# Mutating a minibinder against a DUF3617 family protein

The target was a DUF3617 family protein from Henriciella.

Target sequence: MIARPALAASLLMLTGLASPATAQSSVPLPPNLAGLWSFEADLEAICKFNGHARLMPTSDPARFDCELTAEQDCPAADVHYIVQQSCSVDIVDGVATVRSTIETFLVGEPTNGYLPDNFQLVIHDESHLEGVLLGSGAYPAEWRRAEGAIS

Starting binder sequence: MALNRFNAAELLNDAVIAAFAENGISFPELYERFEGLSRTEAVEEFAKLLRIIQKKRRKKRRKFRFFFKR

This is the structural model for those sequences.
Amino acid sequence: MIARPALAASLLMLTGLASPATAQSSVPLPPNLAGLWSFEADLEAICKFNGHARLMPTSDPARFDCELTAEQDCPAADVHYIVQQSCSVDIVDGVATVRSTIETFLVGEPTNGYLPDNFQLVIHDESHLEGVLLGSGAYPAEWRRAEGAIS
Amino acid sequence: MALNRFNAAELLNDAVIAAFAENGISFPELYERFEGLSRTEAVEEFAKLLRIIQKKRRKKRRKFRFFFKR
């Protein structure tokens, strides 16, 4: 019986693989908001404000990277913007906070008067967020899944 | 902290406070409405207040348009 080689090998095996398995978490995960979303905001019928956002998971399940494109169309004021923005989404206490940075004006002359489109959204469920748009003003806003539009 | 209770730094910037004041809701009234709310309750109350202001603005526009269109 070769007990000495087995004892040495078992010490090396104990240090190798068992310890990393404790990285598994038992803490409840936040809502999974990854994927494609459509959004709207109520600019009092003066303007149409809508767009799409793509949320990407990060190593933190409460944080998403995102990209959004927003369209603001106010025909009576001869205003039309389509603006691509990078963003982040943080979930805290049932609220998704969207913080944006302007990247590109696809339509409309670049201007400092167009502020980043930020949001504070109550998470109703993984397909429906509702709250406020915070830009140059504050407006009621809603986010719904765009990927689930096939019905 | 009492200021954190308000949690208003993300919701009640200077432009928002000015917009509410222009529509008859002062900062002390805003503070009263948000006092003791959770984060979700604060966002819901904020959205509710915005809808109230929009309704008041529509009423003012109808009255103003009627008065000047005589």

All structures and outcomes below were computed, and none was tested by experiment.

## R51→D and R57→Y

The first variant combined R51→D and R57→Y in binder helix 3 and scored below the starting design, which remained the baseline. R51 had formed a salt bridge with target E130 and rested against target P140, while R57 had paired with target E44. The variant could not be placed reliably on the target. Removing positive charge opposite acidic residues was a plausible cause, though neither mutation was isolated.

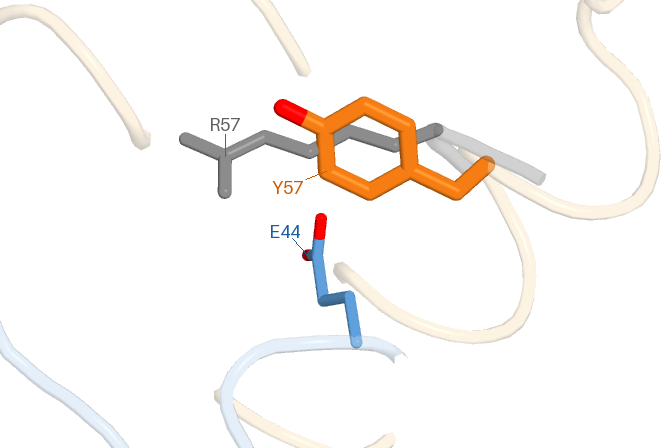
R57→Y near target E44, superimposed on the baseline pose, with the old side chain gray, the new one orange and the target blue. Throughout, dashed lines are the polar contacts of just the one model drawn; the discussion ignores those that don't recur across predictions.

## A47→Q

With A47→Q in helix 3, the modelled interface deteriorated, and alanine was retained. A47 had only grazed target G131, V132 and P140. The glutamine variant had no dependable binding geometry, suggesting that a long polar side chain was hard to accommodate over this largely nonpolar patch.

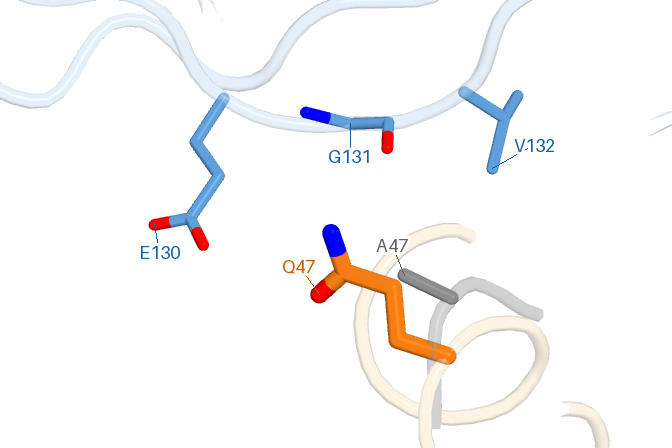
A47→Q overlaid on the baseline pose, beside target E130, G131 and V132.

## L11→V and E44→D

Predicted binding was weaker after L11→V in a binder loop and E44→D in helix 3, so neither was kept. L11 had lain against target Q120, and binder E44 had brushed target V122. Each mutation shortened a side chain and may have put its partner out of reach, but the variant's position was too uncertain to confirm this.

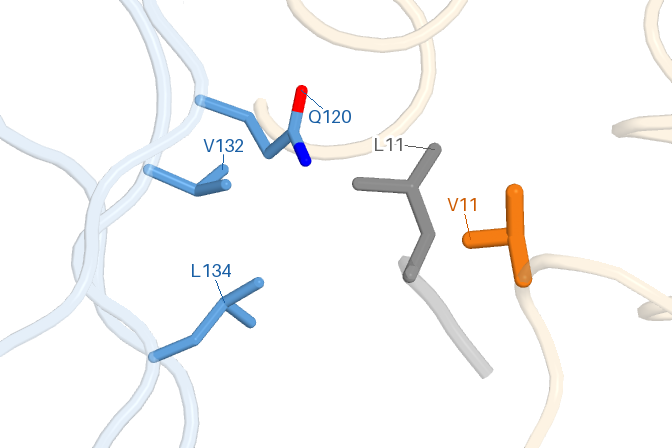
L11→V overlaid on the baseline pose, with target Q120, V132 and L134.

## A15→G and V16→A

The helix 1 pair A15→G and V16→A scored far above the baseline and replaced it. Neither original residue had maintained contact with the target. Afterward G15 still made none, and A16 only skimmed target A138, so the contacts did not explain the large gain. Smaller side chains may have let the helix settle differently.

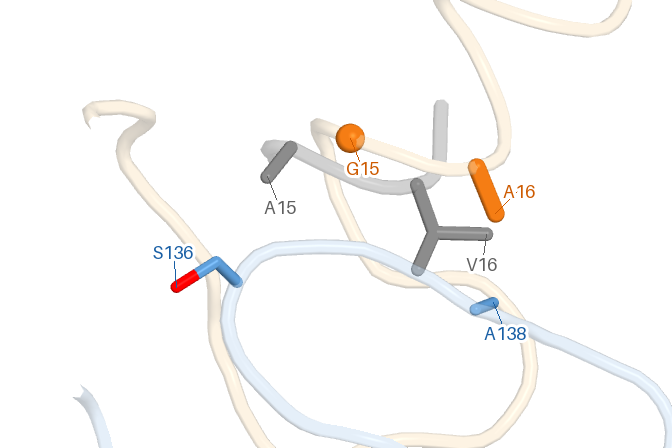
A15→G and V16→A, with target S136 and A138.

## R39→M

R39→M in helix 3 gave weaker predicted binding and was discarded. Methionine lay against target V92, D93 and V95 as arginine had, and binder E10 even gained a salt bridge with target R99. Arginine's positive charge may have complemented the acidic D93, although no salt bridge between them had been modelled.

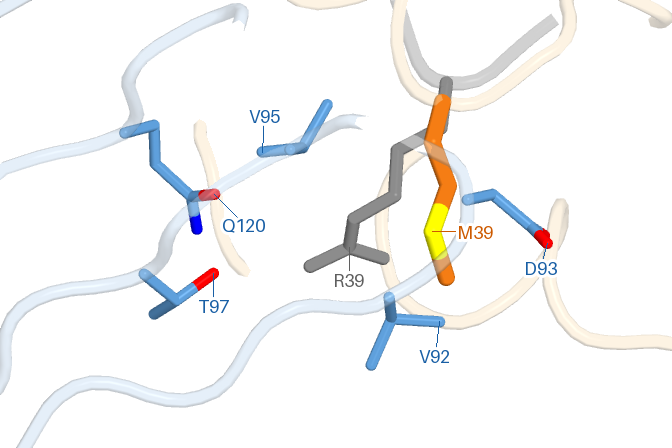
R39→M among target V92, D93, V95, T97 and Q120.

## A9→L and R58→K

The modelled interface deteriorated sharply with A9→L in a loop and R58→K in helix 3, and the baseline stood. A9 had no lasting partner on the target, whereas R58 formed a salt bridge with target D42 in this baseline. The variant could not be positioned with confidence. Lysine preserves charge but lacks arginine's reach and broad hydrogen-bonding group, which may have mattered; equally, leucine may have disturbed the loop.

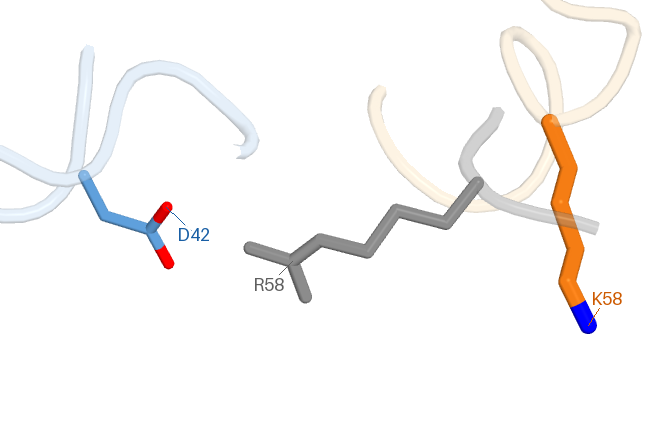
R58→K beside target D42.

## E44→R and R57→Y

A variant carrying E44→R and R57→Y in helix 3 scored far below the baseline and was dropped. Binder E44 had lightly touched target V122 and H124, while R57 had leaned on target E44 and formed a salt bridge with it. No reliable complex emerged. R57→Y had now appeared in two poorer variants, casting suspicion on the loss of that bridge without isolating it.

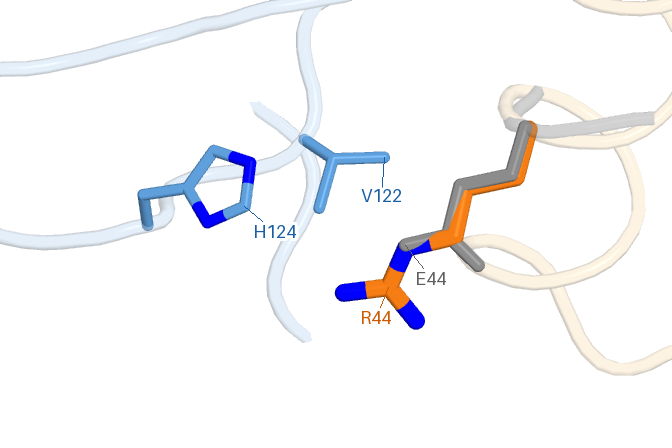
Binder E44→R near target V122 and H124.

## T40→V and A47→V

T40→V and A47→V in helix 3 improved the modelled interface, and both entered the baseline. V40 kept threonine's contacts with target G94 and V122 but lost target V95. V47 sat against target G131, which alanine had only grazed. Meanwhile, binder R51 switched its salt bridge from target E130 to D42.

Compact nonpolar side chains plausibly suited this surface, where glycines leave the target backbone accessible. Position 47 accommodated valine where glutamine had fared poorly, but the gain could be credited only to the pair.

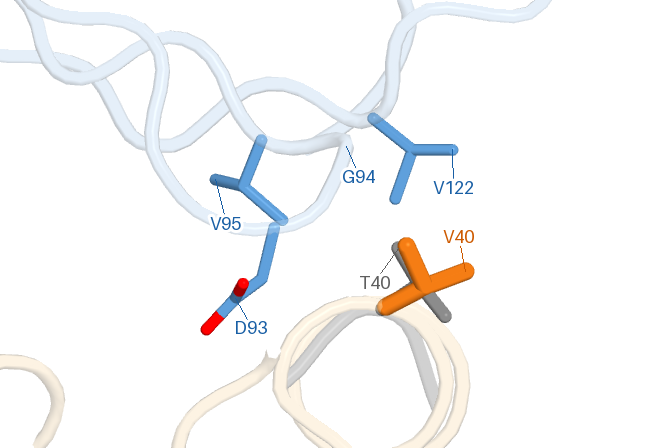
T40→V with target D93, G94, V95 and V122.

## N4→M, V43→N and R58→Y

Predicted binding became much weaker when the loop mutation N4→M accompanied V43→N and R58→Y in helix 3. None was retained. N4 and R58 had no consistent target contacts in this baseline, but V43 had nestled against target V95, Q120 and V122. The variant's placement was unresolved. A polar amide in that mostly hydrophobic site was the likeliest cause, although the other mutations could have contributed.

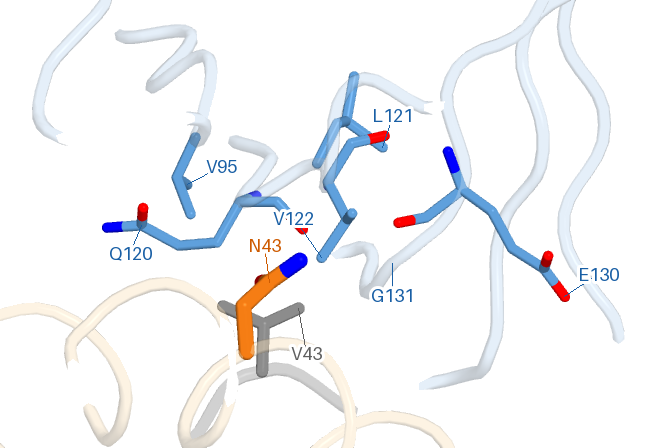
V43→N superimposed on the baseline pose, with nearby target residues including V95, Q120 and V122.

## N4→E

The loop mutation N4→E scored about level with the baseline and was not adopted. Neither asparagine nor glutamate engaged the target steadily. The binder shifted, and its N13 came against target L134, without a net benefit.

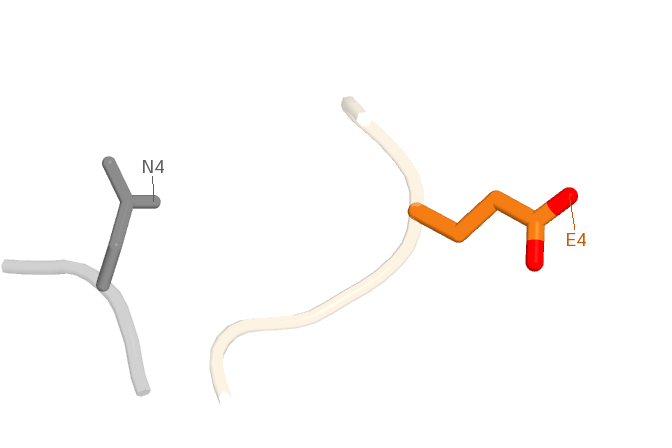
N4→E, with the baseline binder overlaid on the new pose and no target residue close enough to draw.

## F46→E

F46→E in helix 3 left predicted binding essentially unchanged, and phenylalanine stayed. Its ring had covered target V132, L134 and A138, whereas glutamate reached only V132. Binder R51 also returned from target D42 to E130. Trading a hydrophobic contact for a charge is often costly, so this tolerance suggested that the ring mattered less than its contacts implied.

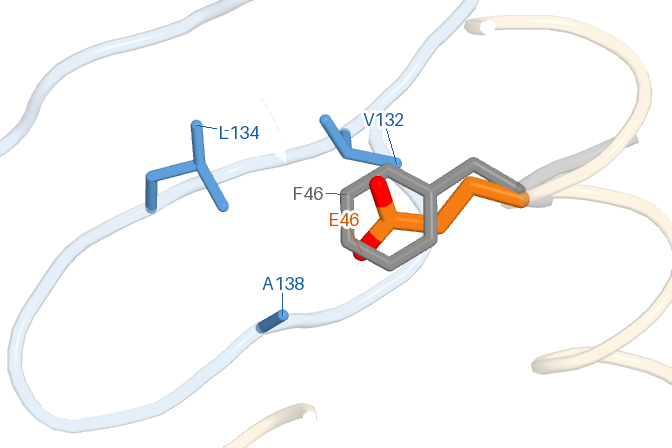
F46→E opposite target V132, L134 and A138.

## A19→Q

Predicted binding was stronger with A19→Q in helix 1, and this variant became the baseline. Alanine had made no persistent contact. With the binder in a shifted position, glutamine lay against target A138 and hydrogen-bonded to its backbone. The longer side chain probably helped by bringing an amide to an available backbone group on the target strand.

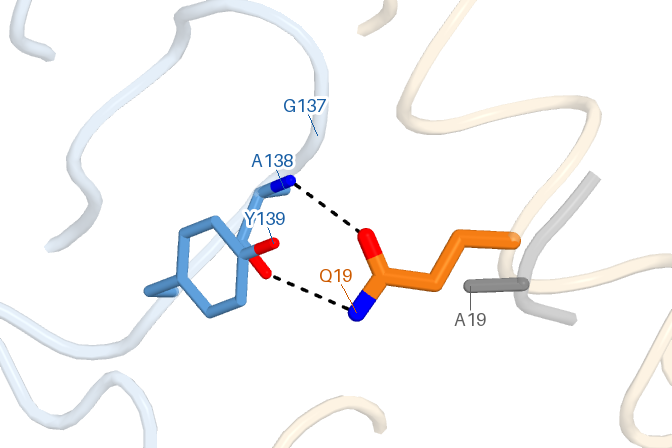
A19→Q beside target G137, A138 and Y139.

## N13→A

The loop variant N13→A scored below the baseline and was set aside. By this stage N13 rested on target L134 and hydrogen-bonded to the backbone of target G135. Alanine, which is shorter and has no polar side-chain group, preserved neither interaction. This again suggested that amides reaching the target backbone were useful.

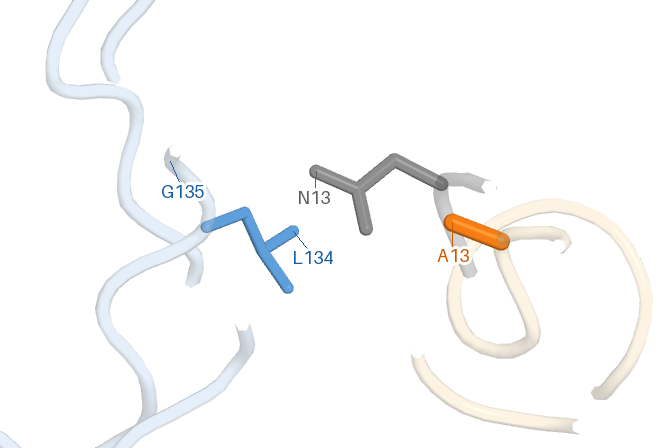
N13→A near target L134 and G135.

## L11→I and F46→W

With L11→I in the loop and F46→W in helix 3, the modelled interface deteriorated, leaving the baseline in place. Isoleucine lost leucine's contact with target Q120, while tryptophan covered target V132, L134 and A138 as phenylalanine had. Like the valine tried earlier, isoleucine branches close to the backbone and may have fitted position 11 poorly. Neither was tested alone, however, and the larger ring could also have been responsible here.

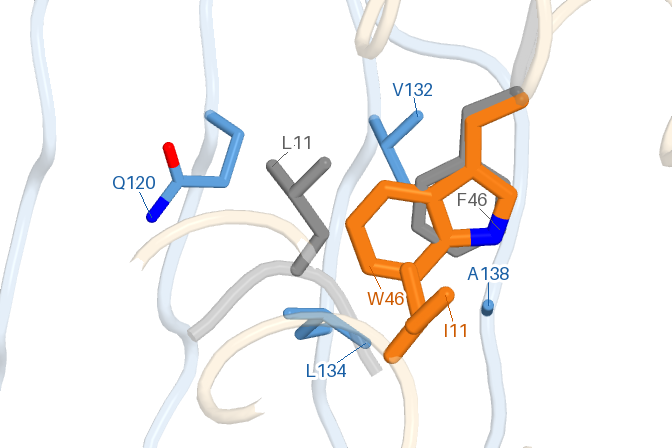
L11→I and F46→W, with target Q120, V132, L134 and A138.

## V43→T

V43→T in helix 3 led to weaker predicted binding, so valine was kept. Threonine still touched target Q120 and V122 and added a hydrogen bond to Q120, but contact with target V95 disappeared as the binder moved. Threonine resembles valine with a hydroxyl in place of a methyl group. The result therefore suggested that nonpolar packing was worth more here than the hydrogen bond, consistent with the variant containing V43→N.

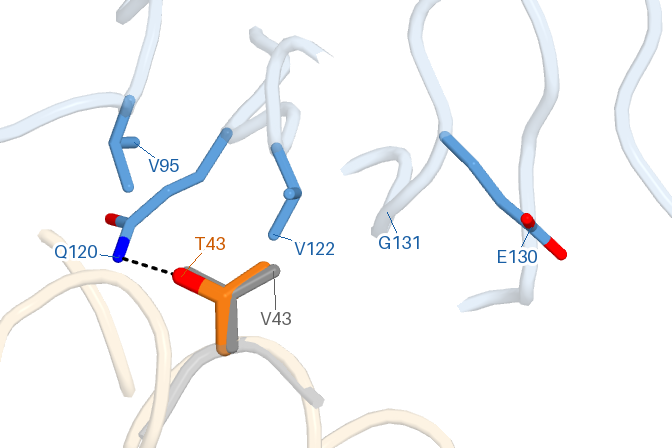
V43→T among target V95, Q120, V122, E130 and G131.

## E35→I, E44→K and L50→V

Together, E35→I in a loop and E44→K and L50→V in helix 3 scored above the baseline, and all were carried forward. Position 35 had no stable target contact before or after. Binder K44 settled against target V122, which glutamate had only brushed. V50 retained leucine's contacts with target A138, Y139 and P140 but gave up V132, and binder Q19 gained contact with target G137.

Lysine's long hydrocarbon stem may have suited V122, and the smaller valine may have allowed a closer fit, but their contributions could not be separated. The earlier decline with E44→R and R57→Y now seemed unlikely to reflect positive charge at binder position 44 alone.

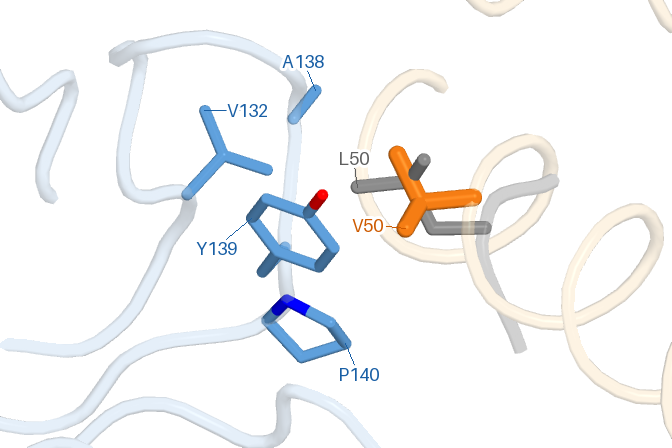
L50→V with target V132, A138, Y139 and P140.

## L3→M and K55→R

Predicted binding weakened with L3→M in a loop and K55→R in helix 3, and the pair was rejected. Neither position engaged the target consistently in either design, so the contacts offered no explanation.

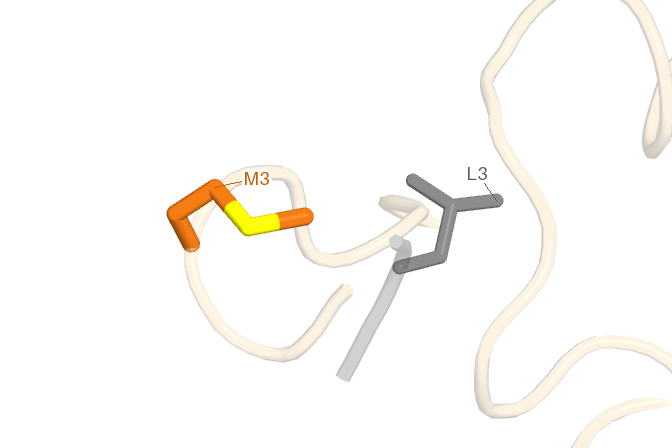
L3→M, with the baseline binder superimposed on the new pose and no target residue near enough to show.

## A8→V, A21→S and I53→M

A variant with A8→V in a loop, A21→S in helix 1 and I53→M in helix 3 scored about the same as the baseline, which was retained. None of these positions held a target contact before or after. Elsewhere, binder L11 and Q19 lost their packing against target Q120 and A138, respectively, suggesting some tolerance in those contacts.

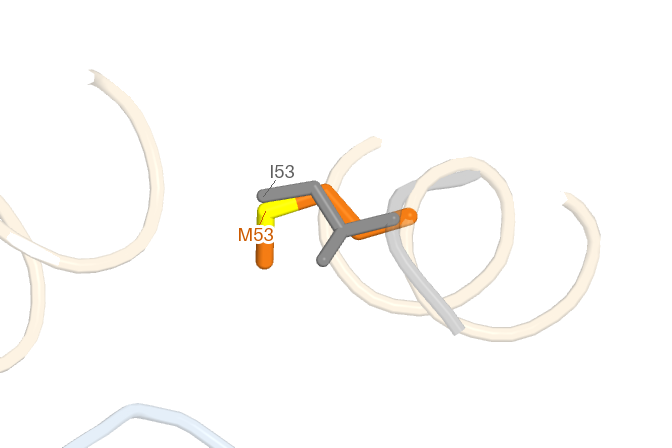
I53→M, with no target residue close enough to appear.

## The resulting design and the target's preferences

The best design carried A15→G, V16→A, A19→Q, E35→I, T40→V, E44→K, A47→V and L50→V. It scored far above the starting design, and its interface was predicted with confidence.

Final binder sequence: MALNRFNAAELLNDGAIAQFAENGISFPELYERFIGLSRVEAVKEFVKLVRIIQKKRRKKRRKFRFFFKR

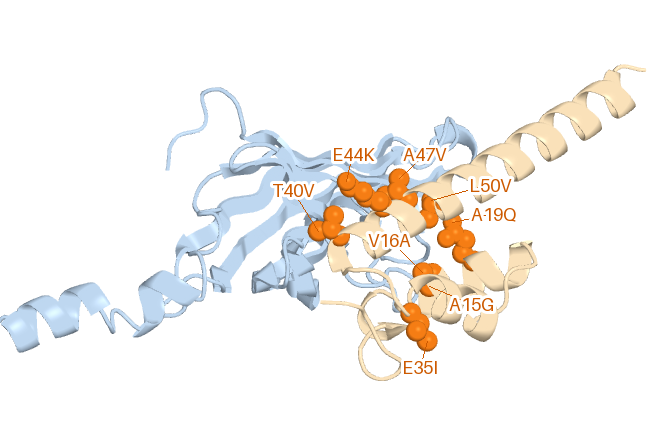
The final complex, with the target pale blue, the binder pale orange and side chains that differ from the start shown as orange spheres.

The predictions favored a compact nonpolar face on helix 3, laid across the target's strands. The clearest preference was for valine at binder position 43, against target V95, Q120 and V122. Around it, binder V40 met target G94 and V122, K44 met target V122, V47 met target G131, and V50 met target A138, Y139 and P140, although these residues all arrived in combinations. Binder F46 covered target V132, L134 and A138 but tolerated replacement by glutamate.

Arginines were favored near the target's acidic residues: binder R39 lay beside D93, R51 paired with D42, and R57 and R61 paired with target E44. Amides suited the target backbone, with binder N13 bonding to G135 and Q19 to A138, each supported by a single-mutation variant. Binder Q54 likewise bonded to the backbone of target D42, and the backbone of binder E10 to target Q120, but neither position was varied. The predictions also favored the small pair G15 and A16 and, more tentatively, leucine at position 11.

By the same predictions, the changes to avoid in the binder were polar residues at 43, a long polar side chain at 47, loss of the amide at 13 and replacement of arginine at 39, and probably at 51 and 57 as well.